# Changes to a minibinder against a cupin domain-containing protein

The target is a cupin domain-containing protein from a Flavobacteriales bacterium.

Target sequence: MRVALIPAFSLLLLAACKPMGPIDHLPTDRPLVTHWSNMRTVDAGDGELVHQMRGHEHGLDDLSLVMTETRPGGGPALHWHVSDETHIVQKGRVTYIIADSVFTVEGPVVVNVPARVPHTFINAGDSLLDLIAVFSRDDFGGYHPLGPNPLLHDP

Starting binder sequence: MANADDYKVTITRVEDPSEIEKETLSDEDLAELIRLLNDPDEILFKMVVRDKDGKVVTTAYFPRKKQ

Predicted structure:
């Protein structure tokens, strides 16, 4: 058959040429502002209160976030997510387990947890820890607990 | 508060059912780990956290799909 095949690359390139410029309207009917009191709030136990913003519920396609309050010595279970997770700690002291690394940091600091990496932490300070975690998915990438937080037990 | 210097973490591949610490697991959890160990598309890992005296604080298991 002597049909001149237009290269699949050409068709793929044409399909990929979408406008990238700004738009003149809101692409969502979801509120742009979410007050703390309107976030879904979960008492996660072990001194941790979690205020949740799933991106897809708020007009965002590419991220979610939580704002957490963690009492001294508290922290989440050992777990992982499908998404990357970036922690922003402006003030406070936090001890982490991320994969086989164990370390303590004091804010202001950013701590990155790559996708699928087992991790946990505790508030190693003496005041309430305000932590923001940003997830690279609009649904957090799930929550996959692996067991109790080993840092909750004094050695 | 817990200090980083008080803990050591190791992650090792599980090759054999005898490496699974059964006494802390439900029958359902143990069956799932055995299934994962026998799945040719999965690798099972054991994560062990020890304190500075070498005492095991936590043991956790997680799979990873072979690439």
């Amino acid at each position: 058959m002597r049909v001149a095949l237009i290269p699949a690359f050409s068709l793929l390139l044409l399909a990929a040429c979408k406008p990238m410029g700004p738009i003149d309207h809101l692409p969502t009917d979801r509120p742009l502002v979410t007050h703390w009191s309107n976030m879904r709030t979960v008492d996660a136990g072990d001194g941790e209160l979690v205020h949740q913003m799933r991106g897809h519920e708020h007009g965002l396609d590419d991220l979610s976030l939580v704002m957490t309050e963690t009492r001294p010595g508290g922290g989440p279970a050992l777990h992982w997510h499908v998404s990357d997770e970036t922690h922003i700690v402006q003030k406070g002291r936090v001890t982490y387990i991320i994969a086989d690394s164990v370390f303590t940091v004091e804010g202001p600091v950013v701590v990155n947890v790559p996708a699928r990496v087992p991790h946990t932490f505790i508030n190693a300070g003496d005041s309430l820890l305000d932590l923001i975690a940003v997830f690279s998915r609009d649904d957090f990438g799930g929550y996959h607990p692996l067991g109790p937080n080993p840092l909750l037990h004094d050695p | 508060m817990a200090n980083a210097d008080d803990y050591k973490v190791t992650i090792t591949r599980v090759e054999d059912p005898s490496e699974i610490e059964k006494e802390t697991l439900s029958d359902e959890d143990l069956a799932e780990l055995i299934r994962l160990l026998n799945d040719p598309d999965e690798i099972l890992f054991k994560m062990v956290v020890r304190d500075k005296d070498g005492k095991v604080v936590t043991t956790a298991y997680f799979p990873r799909k072979k690439q």

Every structure and outcome described here is a computed prediction, and none comes from measurement.

Step 1. M1→G gives a large predicted gain in binding. In the binder's N-terminal loop, M1 lies against target P72, G73 and A124, whereas glycine only grazes target I122. New contacts form elsewhere: binder M47 meets target P118, and target H153 gains a hydrogen bond from binder D51 and packing from binder V57. Removing the long side chain may let the rest of the binder settle more closely. This design becomes the running best.

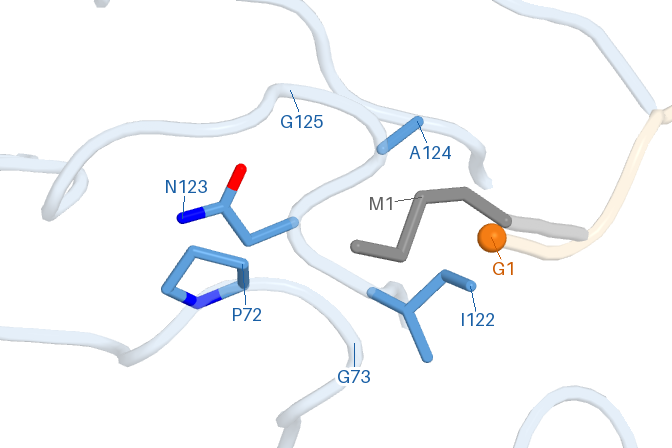
M1→G near target P72, G73, I122 and A124, with the old side chain in gray, the new residue in orange and the target's residues in blue. Dashes in these pictures mark polar contacts in a single prediction; the description keeps to bonds found in a majority of the models.

Step 2. With A2→D + F62→A, the binder is predicted to bind much more weakly, and neither change is kept. Binder D2 retains the backbone hydrogen bond to target T95 and adds contacts with target A124 and H153. On the binder's third strand, F62 covers target P118 and L146, but alanine reaches only L146. Binder D6 and Y7 also lose their hold on the target's C-terminal tail. The missing aromatic ring is a plausible cost, though the new charge could also contribute.

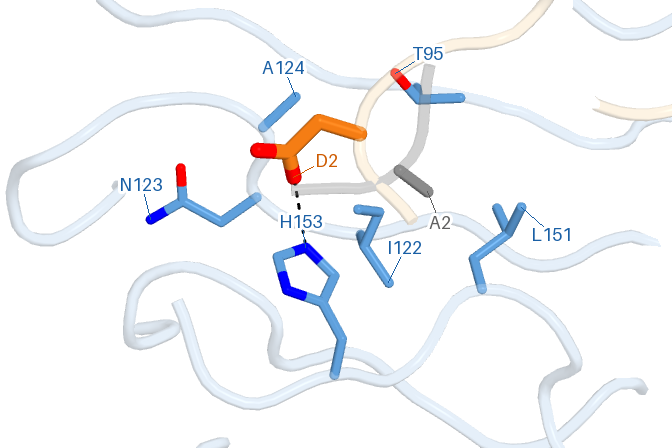
A2→D with target T95, A124, L151 and H153.

Step 3. V49→W + V57→M + R64→V sharply decreases predicted affinity, so the running best stands. Binder V49, on the second strand, touches target I97 and P150. On the third strand, binder V57 touches target P150 and H153, and binder R64 contacts target A115 and R116. The variant cannot be placed reliably on the target, so its contacts are unknown. Enlarging both valines may crowd the surface around P150.

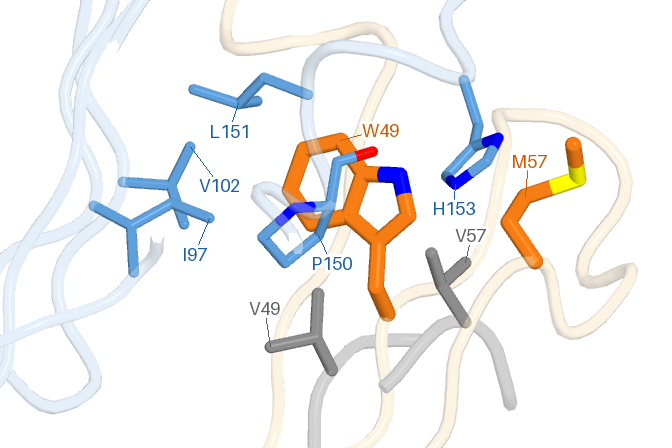
V49→W + V57→M with target I97, P150 and H153.

Step 4. M47→L + V49→I + F62→Y is expected to make a much weaker binder and is dropped. Binder I49 and Y62 keep the partners of the residues they replace. On the second strand, binder L47 still touches target P118 but gives up target L78, and binder D6 and Y7 lose contacts with the target's tail. Each change is chemically conservative, which suggests that exact shape matters on this face, although the loss cannot be assigned to any one of them.

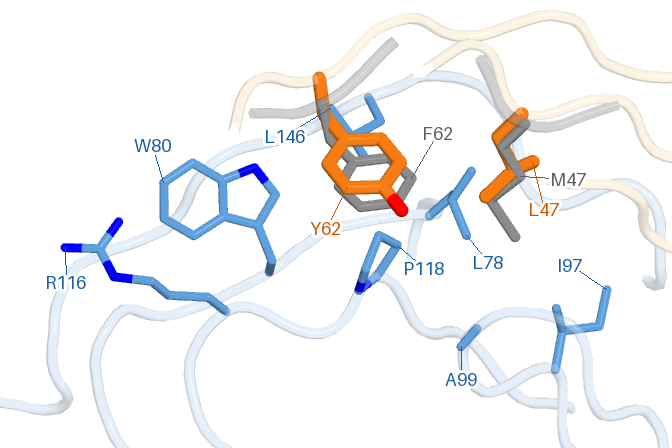
M47→L + F62→Y with target L78, P118 and L146.

Step 5. I11→K + V49→I + T58→Y brings a large predicted loss and is not kept. In the running best, I11 on the first strand rests on target A99 and D100, while binder V49 and T58 both meet target P150. No dependable binding arrangement emerges for the variant. A lysine near D100 might seem a good match in charge, but any such benefit fails to carry this combination.

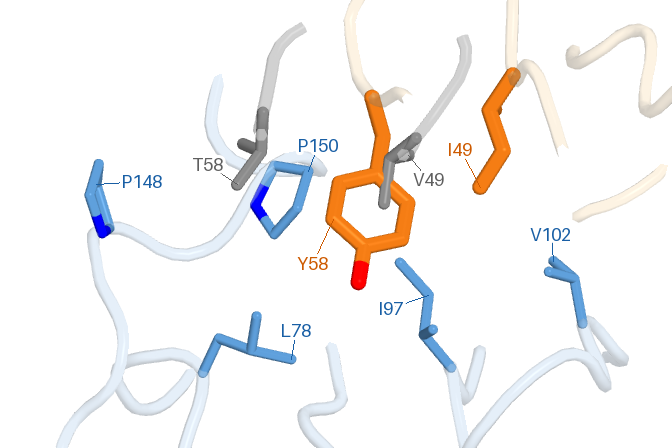
V49→I + T58→Y with target L78, I97, P148 and P150.

Step 6. Y7→L + K52→Y + F62→M is predicted to weaken binding greatly, leaving the running best unchanged. Binder Y7, on the first strand, lies against target V102, L151 and P155 and hydrogen-bonds to the backbone of target H153. Binder K52, in a loop, only brushes P155. The variant's position on the target is uncertain, but leucine cannot supply tyrosine's side-chain hydrogen bond, and removing the rings at positions 7 and 62 probably sacrifices packing.

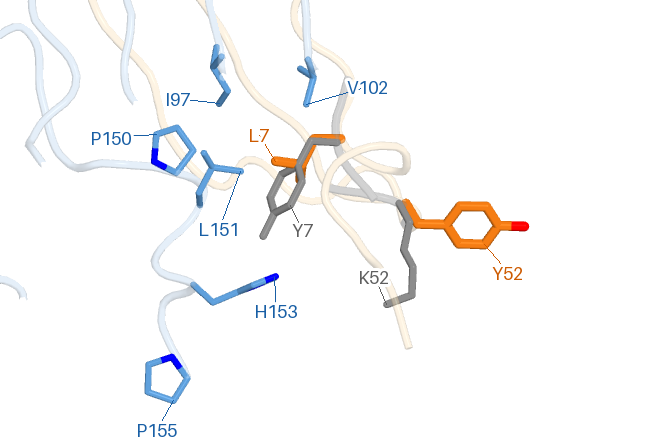
Y7→L + K52→Y with target V102, L151, H153 and P155.

Step 7. After V9→E + V49→Q + R64→E, predicted affinity decreases steeply, and the changes are discarded. Binder V9, on the first strand, contacts target I97, D100 and V102, and binder V49 shares I97. Again the variant has no reliable placement. Polar groups likely suit this largely nonpolar patch poorly, and binder E9 may also be repelled by target D100.

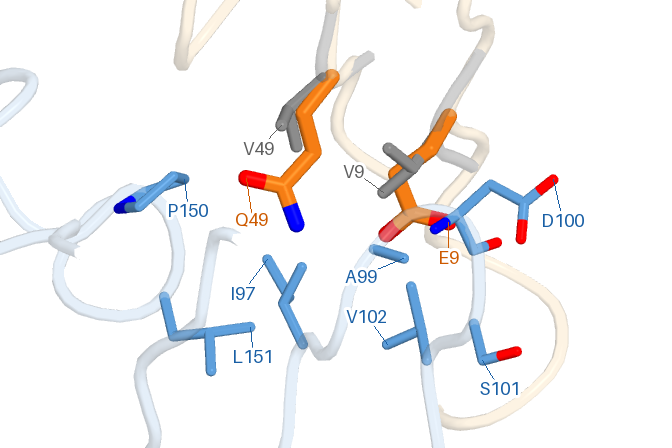
V9→E + V49→Q, laid onto the earlier design's pose, with target I97, D100, V102 and P150.

Step 8. The K52→Q + T58→F + A60→T variant is predicted to bind far more weakly and is set aside. Binder F58 extends beyond threonine's partner, target P150, to target L78, G147 and P148. Binder T60 keeps alanine's contact with target L146 and adds a hydrogen bond to its backbone, while binder Q52 makes no lasting contact. However, binder M47 loses target P118, binder V57 loses target P150, and binder D51 loses its bond to target H153. The larger third-strand side chains may make their contacts by displacing more useful ones.

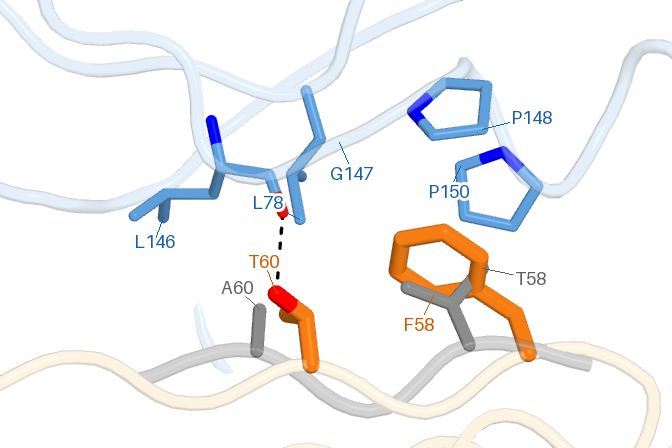
T58→F + A60→T with target L78, L146, P148 and P150.

Step 9. R13→E + R64→Q + K65→P is predicted to strengthen binding, and all three changes enter the running best. Binder position 13 has no persistent target contact before or after. Binder R64 lies along target R116 and bonds to the backbone of target A115, whereas Q64 bonds to the backbone of R116. Binder P65 rests against R116, which lysine hardly reaches. Removing positive charge near a target arginine plausibly helps, and the gain comes even though binder D6 and Y7 lose contacts with the target's tail.

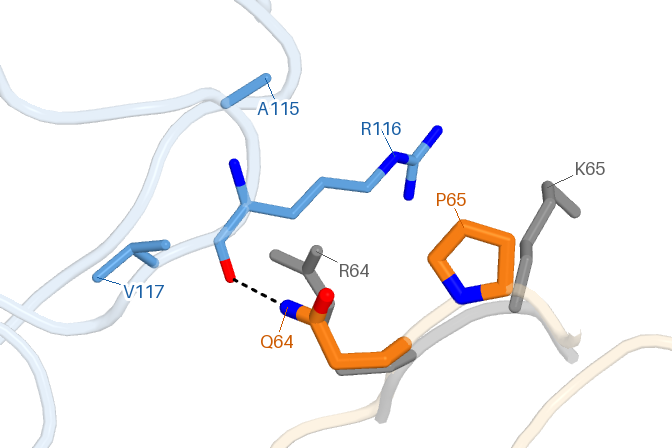
R64→Q + K65→P with target A115, R116 and V117.

Step 10. M47→L on its own gives a predicted loss, so methionine stays. Binder M47 spans target L78 and P118, while leucine touches only P118, as in step 4. Binder Y7 regains its hydrogen bond to target H153, but this does not make up the difference. The longer, unbranched methionine seems better able to bridge these nonpolar residues.

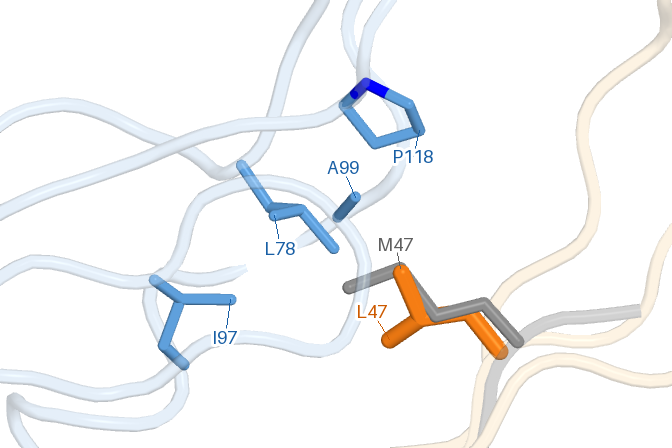
M47→L with target L78, I97, A99 and P118.

Step 11. With D29→E + L33→N, predicted affinity increases, and both changes are carried forward. The positions lie in the binder's first helix, and neither holds a target contact before or after. Elsewhere, binder G1 forms backbone-to-backbone hydrogen bonds with target L151 and H153, and binder D6 returns to target P155. The effect appears indirect, and the contacts do not explain how it arises or which change is responsible.

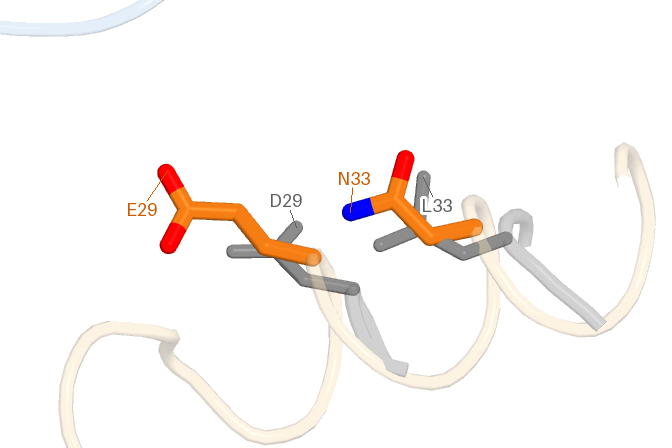
D29→E + L33→N, with no target residue close enough to be drawn.

Step 12. Y7→H is expected to yield a weaker binder and is not adopted. In the running best, Y7 touches target V102 and L151 and once again reaches target P155 and the backbone of H153. Histidine keeps only L151 and bonds to the backbone of target P150 instead. Binder V9 picks up target I97, but binder G1 and A2 lose their backbone hydrogen bonds. The smaller ring is probably too short to link the target's strand and tail as tyrosine does.

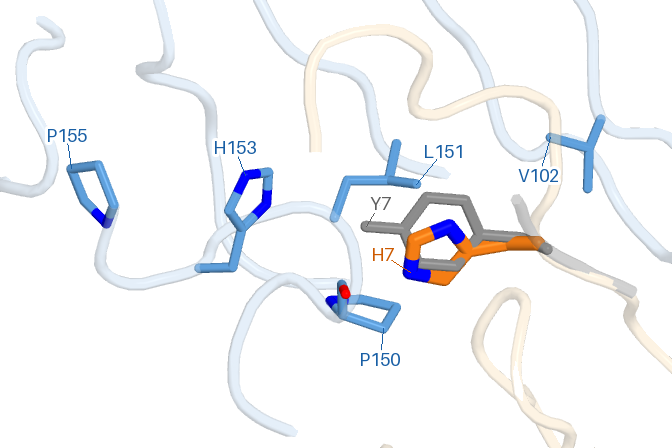
Y7→H with target V102, P150, L151, H153 and P155.

Step 13. A4→V decreases predicted affinity, and alanine is retained. In the binder's N-terminal loop, A4 sits against target strand residues V102 and F103. Valine contacts target T95 instead, and the backbone hydrogen bonds of binder G1 and A2 disappear. A branched side chain may not fit the spot that alanine occupies, shifting the loop.

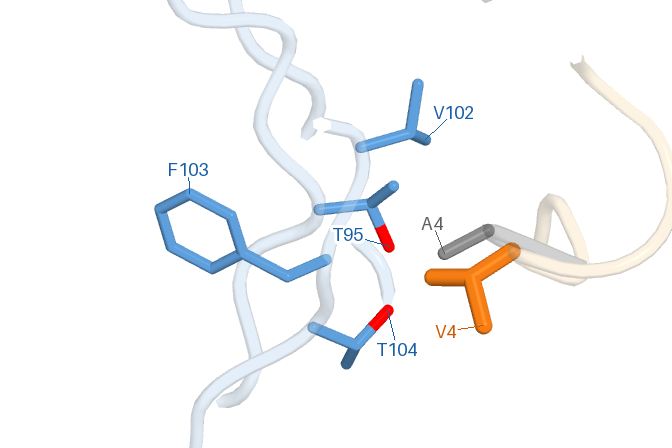
A4→V with target T95, V102, F103 and T104.

Step 14. T58→Y alone produces a large predicted loss and is dropped. Binder Y58 keeps the contact with target P150, adds target L78 and P148, and hydrogen-bonds to the P148 backbone. Meanwhile, binder V49 comes away from target I97 and binder V57 from target P150. As with phenylalanine in step 8, a ring here appears to gain its own contacts at the expense of its neighbors' packing.

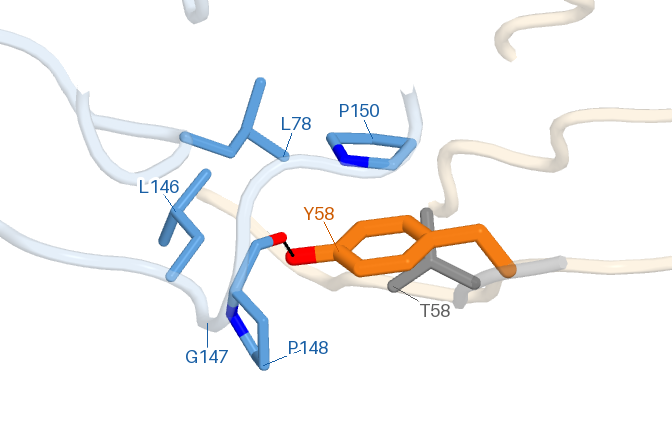
T58→Y with target L78, P148 and P150.

Step 15. With V49→R, the design is expected to be a far weaker binder, so valine remains. Binder R49 still touches target I97 and P150 and adds a hydrogen bond to the P150 backbone, but binder G1 and A2 lose their backbone bonds. Fitting a long, charged side chain between nonpolar residues probably costs more than the new bond returns.

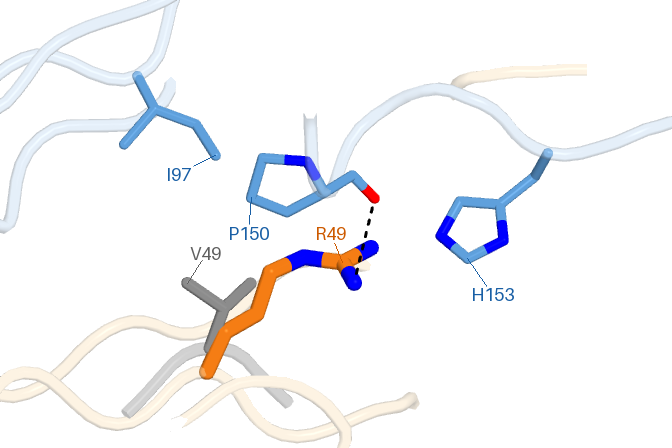
V49→R with target I97, P150 and H153.

Step 16. V57→L + P63→K is predicted to weaken binding markedly, and the running best stands. Binder L57 keeps target P150 but loses target H153. Farther along the third strand, binder P63 rests on target W80, whereas lysine finds no stable partner. Binder G1 and D6 lose contacts at the target's C-terminal end, and new ones made by binder A4, V9 and T58 do not compensate. Proline often packs well against tryptophan, so losing that pairing may matter, but neither change is tested alone.

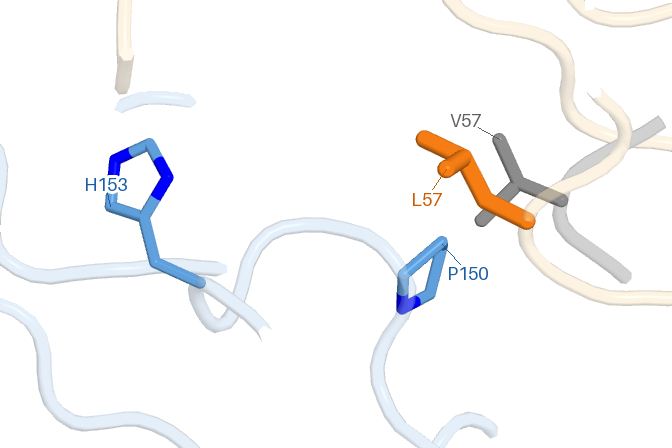
V57→L with target P150 and H153.

Step 17. Q64→R, which restores the starting residue, gives a predicted loss and is not kept. Binder Q64 hydrogen-bonds to the backbone of target R116, while arginine only skims target A115, R116 and V117. Binder G1 also loses its backbone bonds, and binder A2 leaves target A124. This single change supports a contribution from glutamine to the predicted gain in step 9, perhaps because a neutral amide approaches R116 more easily than another positive charge does.

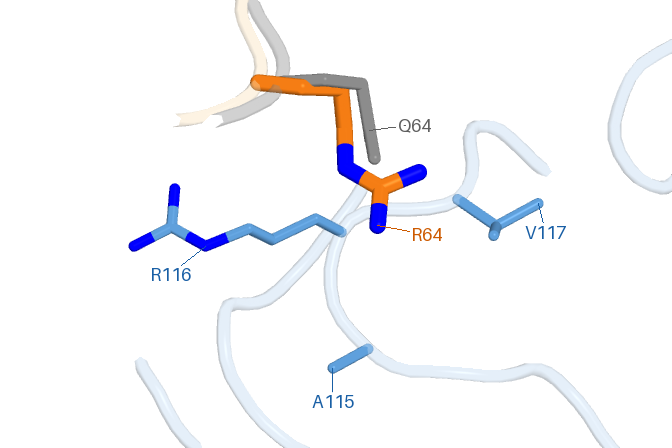
Q64→R with target A115, R116 and V117.

The best design overall is the one from step 11, which carries M1→G + R13→E + D29→E + L33→N + R64→Q + K65→P. It is predicted to bind much more tightly than the starting design, and its interface is modelled with confidence.

Final binder sequence: GANADDYKVTITEVEDPSEIEKETLSDEELAENIRLLNDPDEILFKMVVRDKDGKVVTTAYFPQPKQ

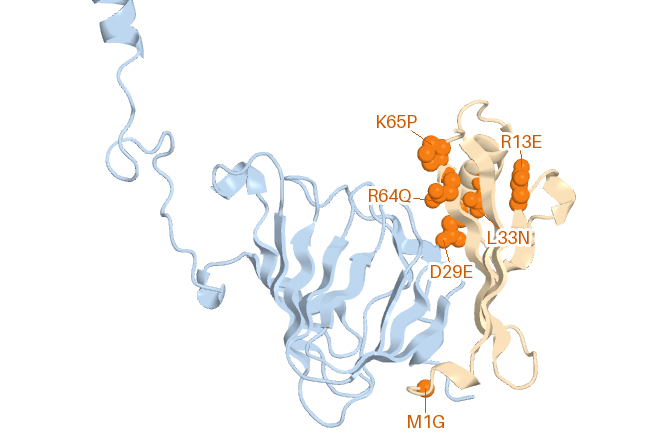
The whole final complex, with the target in pale blue, the binder in pale orange and the side chains that differ from the start as orange spheres.

Against this target, the predictions favor a binder with a compact N-terminal loop and a closely fitted, mostly nonpolar face on its strands. In the loop they favor small residues: G1 bonds through its backbone to target L151 and H153, A2 bonds to target T95, and A4 fits against target V102 and F103. Binder position 7 does best with tyrosine, whose ring and hydroxyl suit both packing and hydrogen bonding at the target's C-terminal end.

On the strands, the predictions favor a long, flexible M47 across target L78 and P118, a small nonpolar V49 against target I97 and P150, and a compact T58 beside P150. Binder V9, I11, V57, A60, F62 and P63 complete this face, although they are changed only in combinations, so their individual needs are less certain. Near target R116, the favored residue is a neutral, hydrogen-bonding Q64, accompanied by P65.

The predictions disfavor methionine at binder position 1, valine at 4, histidine at 7, leucine at 47, aromatic rings at 58, and arginine at 49 or 64. Larger side chains that add contacts of their own while loosening the existing fit repeatedly come with weaker predicted binding.